Client: What is the starting design, and how does it sit on its target?

Consultant: It is a nanobody against an RNA-binding S4 domain-containing protein from Clostridia.

Target sequence: MTHEVSVRPPFIRLDALLKLCNLVQSGGEAKTLIQEGQVCLNGAICTERSKKIREGDVVILGDELIRVSFHEAE

Starting nanobody: QVQLQESGGGLVQAGGSLRLSCVASGRITSDIIMVWFRQAPGKERKFVAAIRGSSTDYAESVKGRFTISRDNAKNTVHLQMNSLKPEDTAVYYCHSYHVRTRAMYWGKGTQVTVSS

Co-folded model of the target and the binder:
Amino acid sequence: MTHEVSVRPPFIRLDALLKLCNLVQSGGEAKTLIQEGQVCLNGAICTERSKKIREGDVVILGDELIRVSFHEAE
Amino acid sequence: QVQLQESGGGLVQAGGSLRLSCVASGRITSDIIMVWFRQAPGKERKFVAAIRGSSTDYAESVKGRFTISRDNAKNTVHLQMNSLKPEDTAVYYCHSYHVRTRAMYWGKGTQVTVSS
């Protein structure tokens, strides 16, 4: 159900996030799902594949809930 | 067609506690993710906590202080908020996401104000 994903600041693109979570196989698949209105960002449908996702955002696709955390450089 | 109604907001001093409730007009089934969001004045709506079945998740800023729970007999989700800080001041919204249908519903919100 829940993915907390560690990414580099300051953001990750929505399409890249879906790939990183292995919820899609390709950027094209991510684009299709997003543009068809299957992805919710913070409780609303988001059709912008390049949407910047940060801490405090929640993304839902199907039964998967996705949040990000930022890892700091060493 | 699904109605969500929040209650339990109010004014509380820092360090205090509040318990929010969200009553759904229908049964909260296992394919429904119940979510609390909050929105401070002039700010974007932000995730607070989610529950689906027995699985819970929390924003980092509230972990250890807030607890989400549900009472299926009463179609109610609760948010227990402890150790409140002025930065927790916001309108808190109940949201339901229905996984199978992708239907989404929002409550009208309840104001929480934490004074120093």
């Amino acid at each position: 159900m829940t993915h907390e994903v560690s990414v580099r600041p300051p953001f990750i693109r929505l399409d890249a996030l879906l790939k990183l979570c292995n919820l899609v196989q390709s950027g094209g698949e991510a684009k299709t799902l997003i543009q068809e209105g299957q992805v919710c960002l913070n409780g609303a449908i988001c059709t912008e594949r390049s949407k910047k996702i940060r801490e405090g955002d929640v993304v839902i696709l199907g039964d998967e809930l996705i949040r990000v955390s930022f890892h700091e450089a060493e | 067609q699904v109605q969500l109604q929040e209650s339990g907001g109010g004014l509380v001093q820092a360090g205090g506690s509040l318990r929010l409730s969200c009553v759904a007009s229908g049964r909260i089934t296992s394919d429904i993710i119940m979510v609390w969001f909050r929105q401070a004045p002039g700010k974007e709506r932000k995730f607070v906590a989610a529950i689906r079945g027995s699985s819970t998740d929390y924003a980092e800023s509230v972990k250890g202080r807030f607890t989400i729970s549900r009472d299926n007999a009463k179609n109610t989700v609760h948010l227990q908020m402890n150790s409140l800080k002025p930065e927790d001041t916001a309108v808190y919204y109940c949201h339901s996401y229905h996984v199978r249908t992708r239907a989404m519903y929002w409550g009208k919100g309840t104001q929480v104000t934490v004074s120093s």

Numbering runs sequentially along each chain, not by an antibody scheme. The structures, and every verdict on whether binding rises, falls or holds, come from computation rather than measurement.

The binder's CDR3 lies across target C40, G43 to I45, I60 and D63. Its CDR2 forms salt bridges with target D63 and R67, while framework F37 and F47 rest against target V58.

Client: What does M104A do? That CDR3 methionine touches target C40, G43, A44 and I45.

Consultant: The variant is far less likely to bind, by the model, and has no reliable pose. Alanine probably cannot cover the surface that the long, nonpolar methionine does.

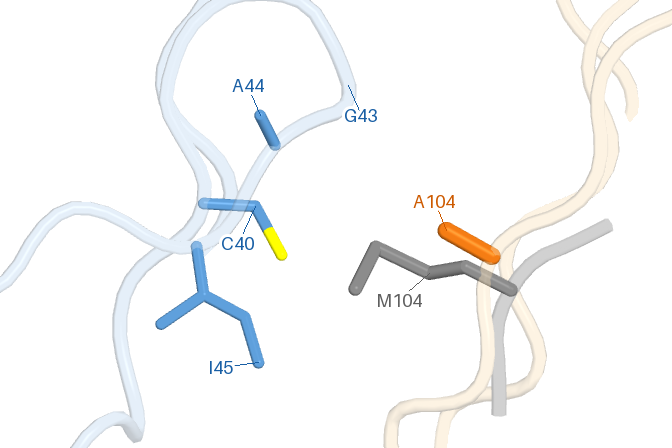
M104A beside target C40, G43, A44 and I45, with the old side chain gray, the new one orange and target residues blue. Throughout, dashed lines are the polar contacts of just the one model drawn; the text follows the consensus of the predictions, so the two can differ.

Client: And I33M/Y58N/Y97A? I33 grazes target I60 and L65, Y58 makes a backbone hydrogen bond to target R67, and Y97 contacts target C40 and I60 while hydrogen-bonding to the G62 backbone.

Consultant: Predicted affinity decreases sharply. M33 reaches target D63 and L65, but N58 only brushes R67 and A97 holds no lasting contact. Binder F47 also loses its backbone bond to target G56. Removing the ring at 97 may contribute, though the replacements cannot be separated.

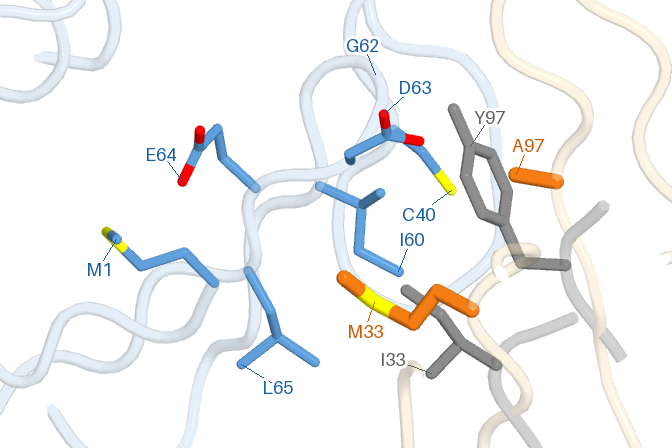
I33M and Y97A near target C40, I60, G62, D63 and L65.

Client: What about S55W/D57N/Y58D in CDR2? S55 has no steady partner, D57 touches target T2 and salt-bridges R67, and Y58 has that backbone bond.

Consultant: The model makes this one much less likely to bind. W55 meets target T2 and L65, N57 hydrogen-bonds to E4 and R67, and D58 keeps the backbone bond. These contacts do not identify a culprit.

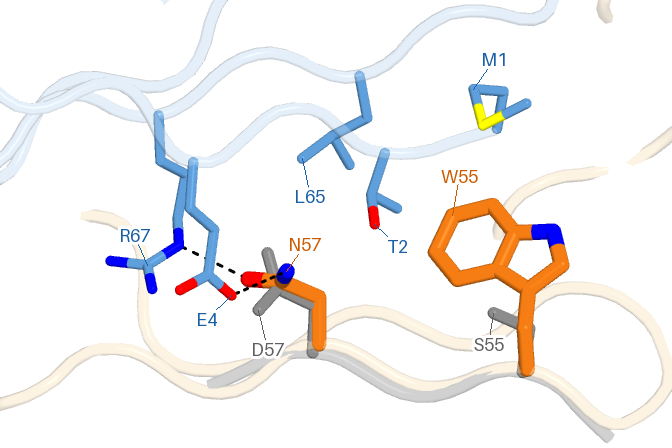
D57N and S55W near target T2, E4, L65 and R67.

Client: Suppose D57Y alone replaces the aspartate lying against target T2 and R67?

Consultant: There is a large decrease in predicted affinity, and no dependable pose emerges. A bulky ring may fit poorly where a short polar side chain sat.

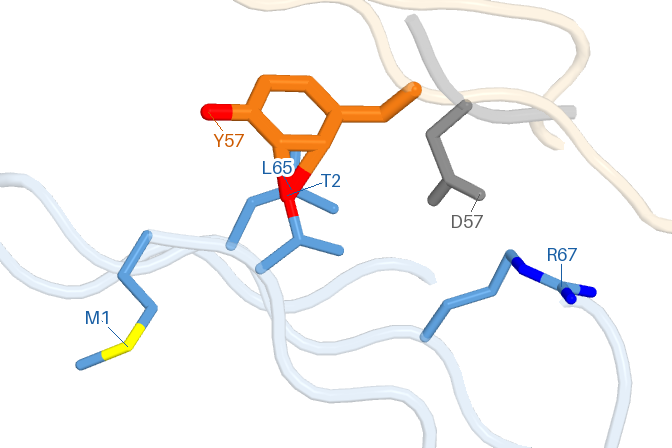
D57Y beside target T2, L65 and R67.

Client: How does Y58R fare, at the position with the backbone bond to target R67?

Consultant: Predicted affinity increases, making this the incumbent, the best design so far. R58 keeps the same bond, while binder R102 loses its hydrogen bond to target Q38. The contacts do not explain the gain.

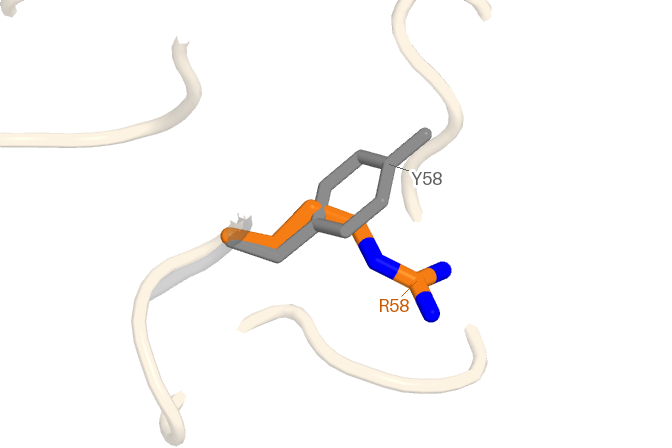
Y58R, with no target residue close enough to be drawn.

Client: From there, what of D57Y/R58Y/H95S? Binder D57 and R58 both engage target R67, and H95 rests on target G43.

Consultant: It is far less likely to bind than the incumbent, by the model, with no trustworthy pose. It repeats the damaging D57Y and undoes Y58R, so it says little about H95S.

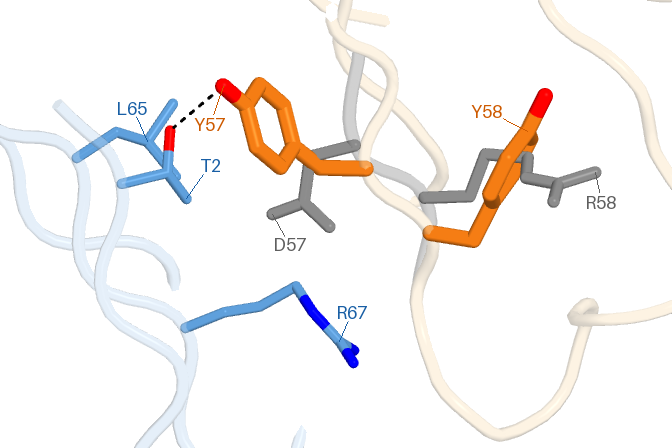
D57Y and R58Y near target T2, L65 and R67.

Client: And Y97H, where the tyrosine lies against target C40 and I60?

Consultant: This brings an increase in predicted affinity and is carried forward. H97 keeps both contacts, and binder I33 settles against target I60, though M104 leaves target I45. A smaller ring may cover this patch while leaving its neighbour more room.

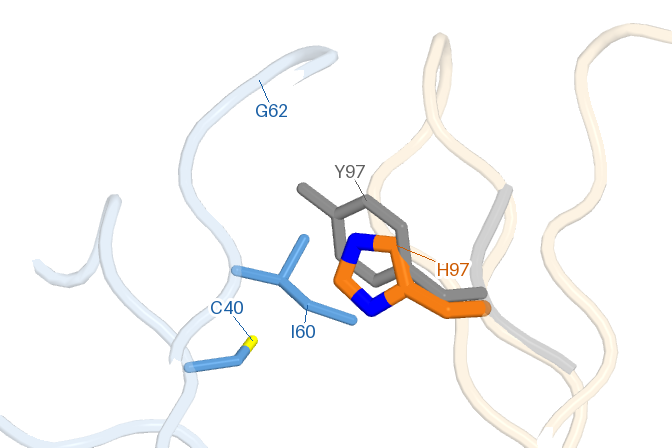
Y97H beside target C40, I60 and G62.

Client: What happens with I33Y/R52K/R102N? I33 now touches target I60, R52 salt-bridges target D63, and R102 skims target G37 and Q38.

Consultant: By the model it is more likely to bind, and all three replacements enter the incumbent. Y33 spans target I60, D63 and L65 and hydrogen-bonds to the D63 backbone. K52 preserves the salt bridge, and N102 stays peripheral. Binder E60 gains a salt bridge to target R67 and V99 reaches target G62, although binder D31 comes near the like-charged D63. Tyrosine's combination of nonpolar surface and hydrogen bonding is a plausible reason, but its contribution is not isolated.

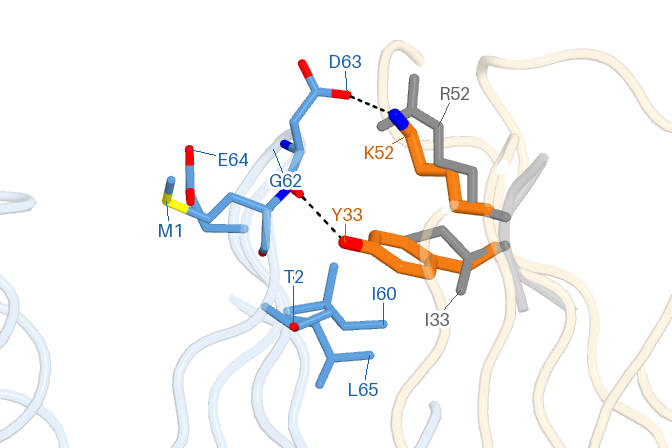
I33Y and R52K near target I60, D63 and L65.

Client: What does V99T do to the valine resting on target G62 and D63?

Consultant: Predicted affinity is essentially unchanged, so the incumbent stays. T99 keeps the G62 contact and hydrogen-bonds to D63. Threonine has nearly valine's shape, and its new bond may merely repay the cost of taking a hydroxyl out of water.

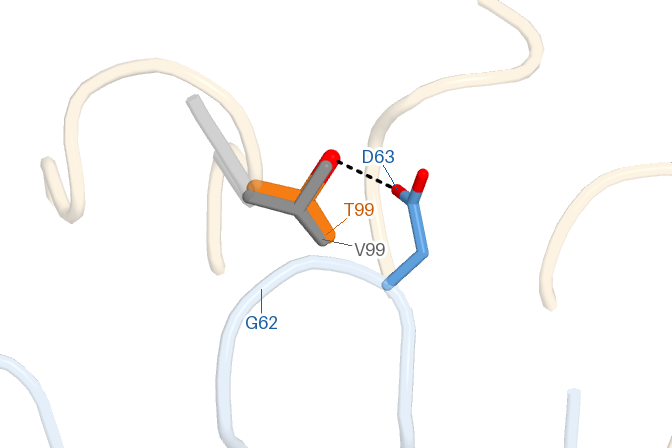
V99T beside target G62 and D63.

Client: And V99H, against the same two target residues?

Consultant: Here predicted affinity decreases greatly. H99 still touches both, but binder Y33 loses its packing against target D63, and binder E60 its salt bridge to target R67. The ring may nudge the nanobody out of position.

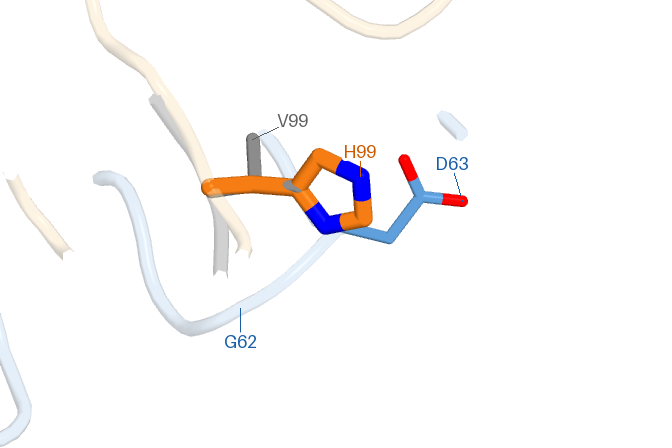
V99H beside target G62 and D63.

Client: How about Y33Q/D57L/V99I? Y33 covers target I60, D63 and L65, D57 meets target T2 and R67, and V99 sits on target G62 and D63.

Consultant: Binding becomes much less likely in the model. Q33 only grazes target I60 and L65, L57 touches E4 and R67 without a salt bridge, and I99 keeps valine's contacts. Binder F37 slips off target V58, and F47 loses its bond to target G56. Giving up both the ring at 33 and polarity at 57 could account for it, but the blame cannot be divided.

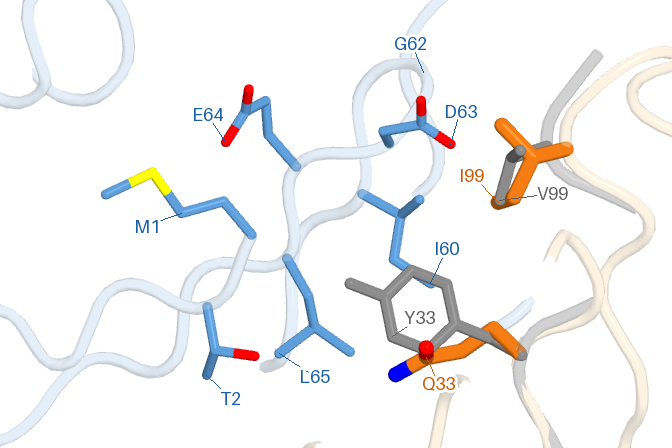
Y33Q and V99I near target I60, G62, D63 and L65.

Client: What of H95R, replacing the histidine on target G43?

Consultant: The decrease in predicted affinity is large. R95 keeps that contact and adds a hydrogen bond to the G43 backbone, yet binder E60 loses its bridge to target R67. A long, charged side chain may be hard to accommodate against this loop.

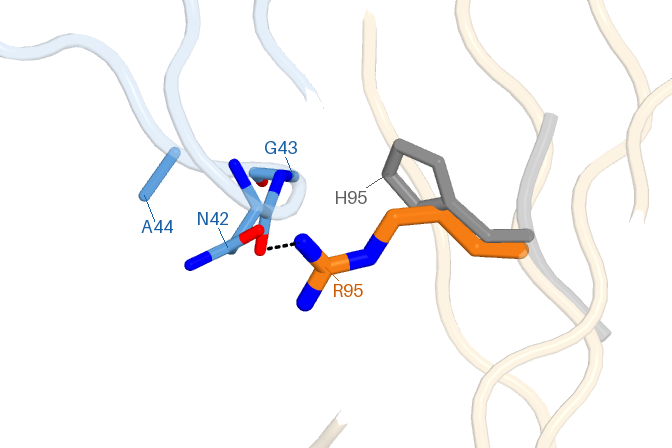
H95R beside target N42, G43 and A44.

Client: And K52R, which changes the lysine salt-bridged to target D63?

Consultant: It is about as likely to bind, by the model, and the incumbent stands. R52 only brushes target M1 and D63, so a firm bridge here seems dispensable. This also suggests that R52K did not drive the earlier gain.

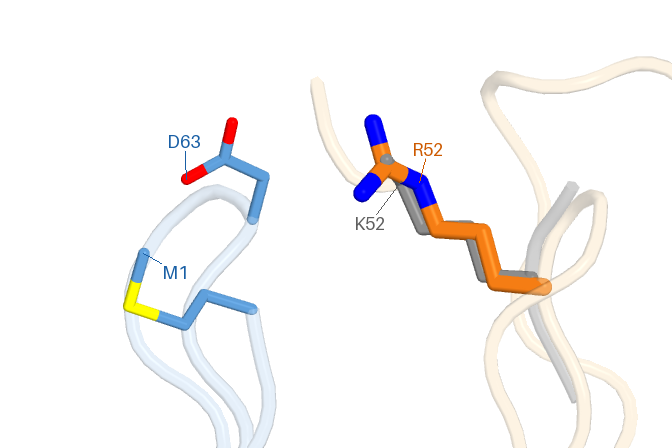
K52R near target M1 and D63.

Client: What does V99Y do at the contact with target G62 and D63?

Consultant: Predicted affinity decreases. Y99 touches both residues, but binder E60 again loses its bridge to target R67. Rings seem to suit this spot poorly, though the contacts leave unclear why tyrosine costs less than histidine.

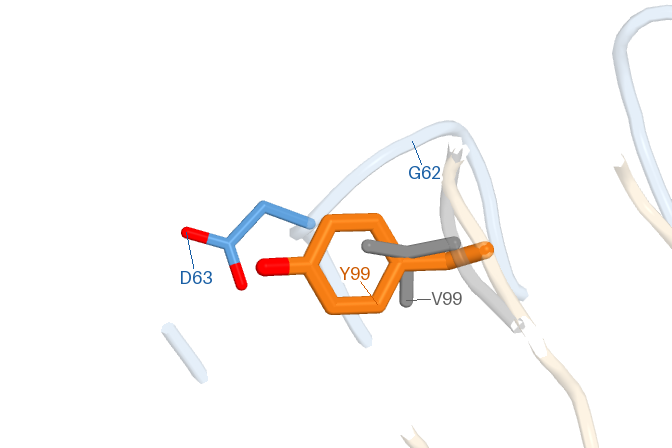
V99Y beside target G62 and D63.

Client: And D57N by itself, where the aspartate touches target T2 and pairs with R67?

Consultant: Predicted affinity holds about level, leaving the incumbent in place. N57 contacts target T2, L65 and R67 and hydrogen-bonds to E4 and R67, while binder K63 gains a salt bridge to target E4. These bonds apparently compensate for the lost charge. The earlier CDR2 triple therefore probably suffered from S55W, Y58D or the combination.

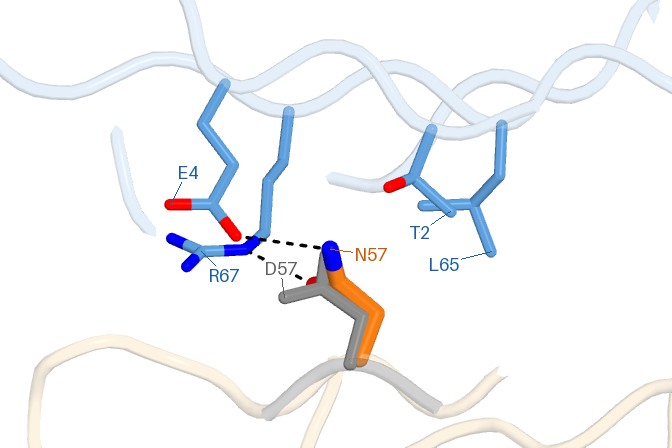
D57N beside target T2, E4, L65 and R67.

Client: What about K52N/V99H/N102S? K52 pairs with target D63, V99 touches target G62 and D63, and N102 grazes target G37, Q38 and C40.

Consultant: The model finds it far less likely to bind. N52 and S102 have no stable partners, H99 keeps valine's contacts, and binder E60 loses its bridge to target R67. V99H was very costly alone and may be explanation enough.

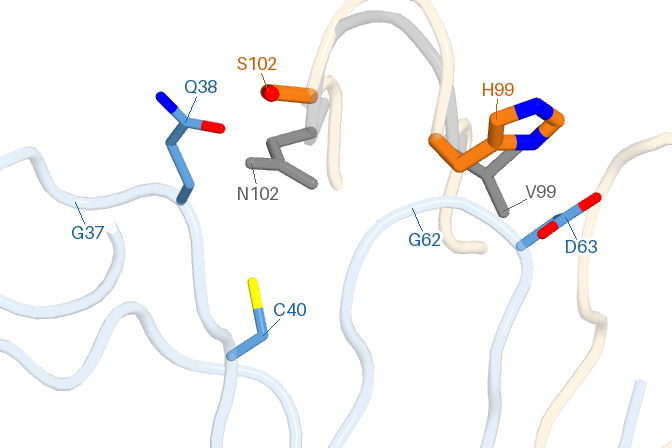
V99H and N102S near target G37, Q38, C40, G62 and D63.

Client: Which design is best overall?

Consultant: The incumbent carrying I33Y/R52K/Y58R/Y97H/R102N. Its predicted affinity is far above the starting design's, and its interface is modelled with confidence.

Final sequence: QVQLQESGGGLVQAGGSLRLSCVASGRITSDIYMVWFRQAPGKERKFVAAIKGSSTDRAESVKGRFTISRDNAKNTVHLQMNSLKPEDTAVYYCHSHHVRTNAMYWGKGTQVTVSS

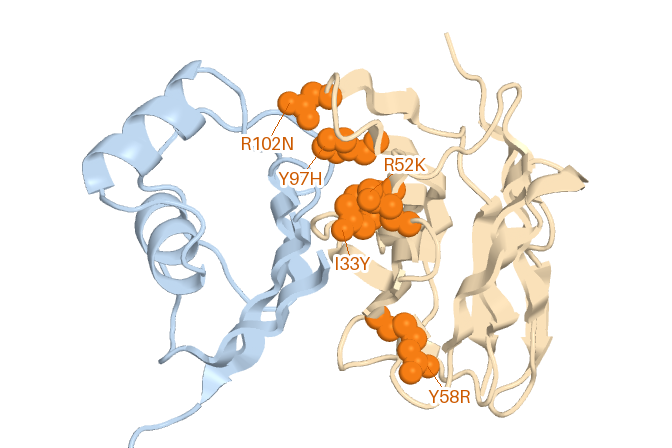
The whole final complex, with the target pale blue, the binder pale orange and side chains that differ from the start as orange spheres.

Client: So what does this target want from a binder?

Consultant: The predictions favor covering its nonpolar patches with well-fitted side chains: M104 over target C40, G43 and A44, a compact ring such as H97 on target C40 and I60, and probably Y33 across target I60, D63 and L65. Framework F37 and F47 support these against target V58.

Facing target R67, binder position 57 does best short and polar, as aspartate or asparagine. Arginine is preferred to tyrosine at 58, for unclear reasons. Near target D63, either lysine or arginine serves at 52, and 99 suits a small branched residue, valine or threonine.

The predictions argue against alanine at 104, tyrosine at 57, arginine at 95 and rings at 99. They also caution against valuing a new hydrogen bond on its own, since the side chain making it must fit without disturbing the rest of the interface.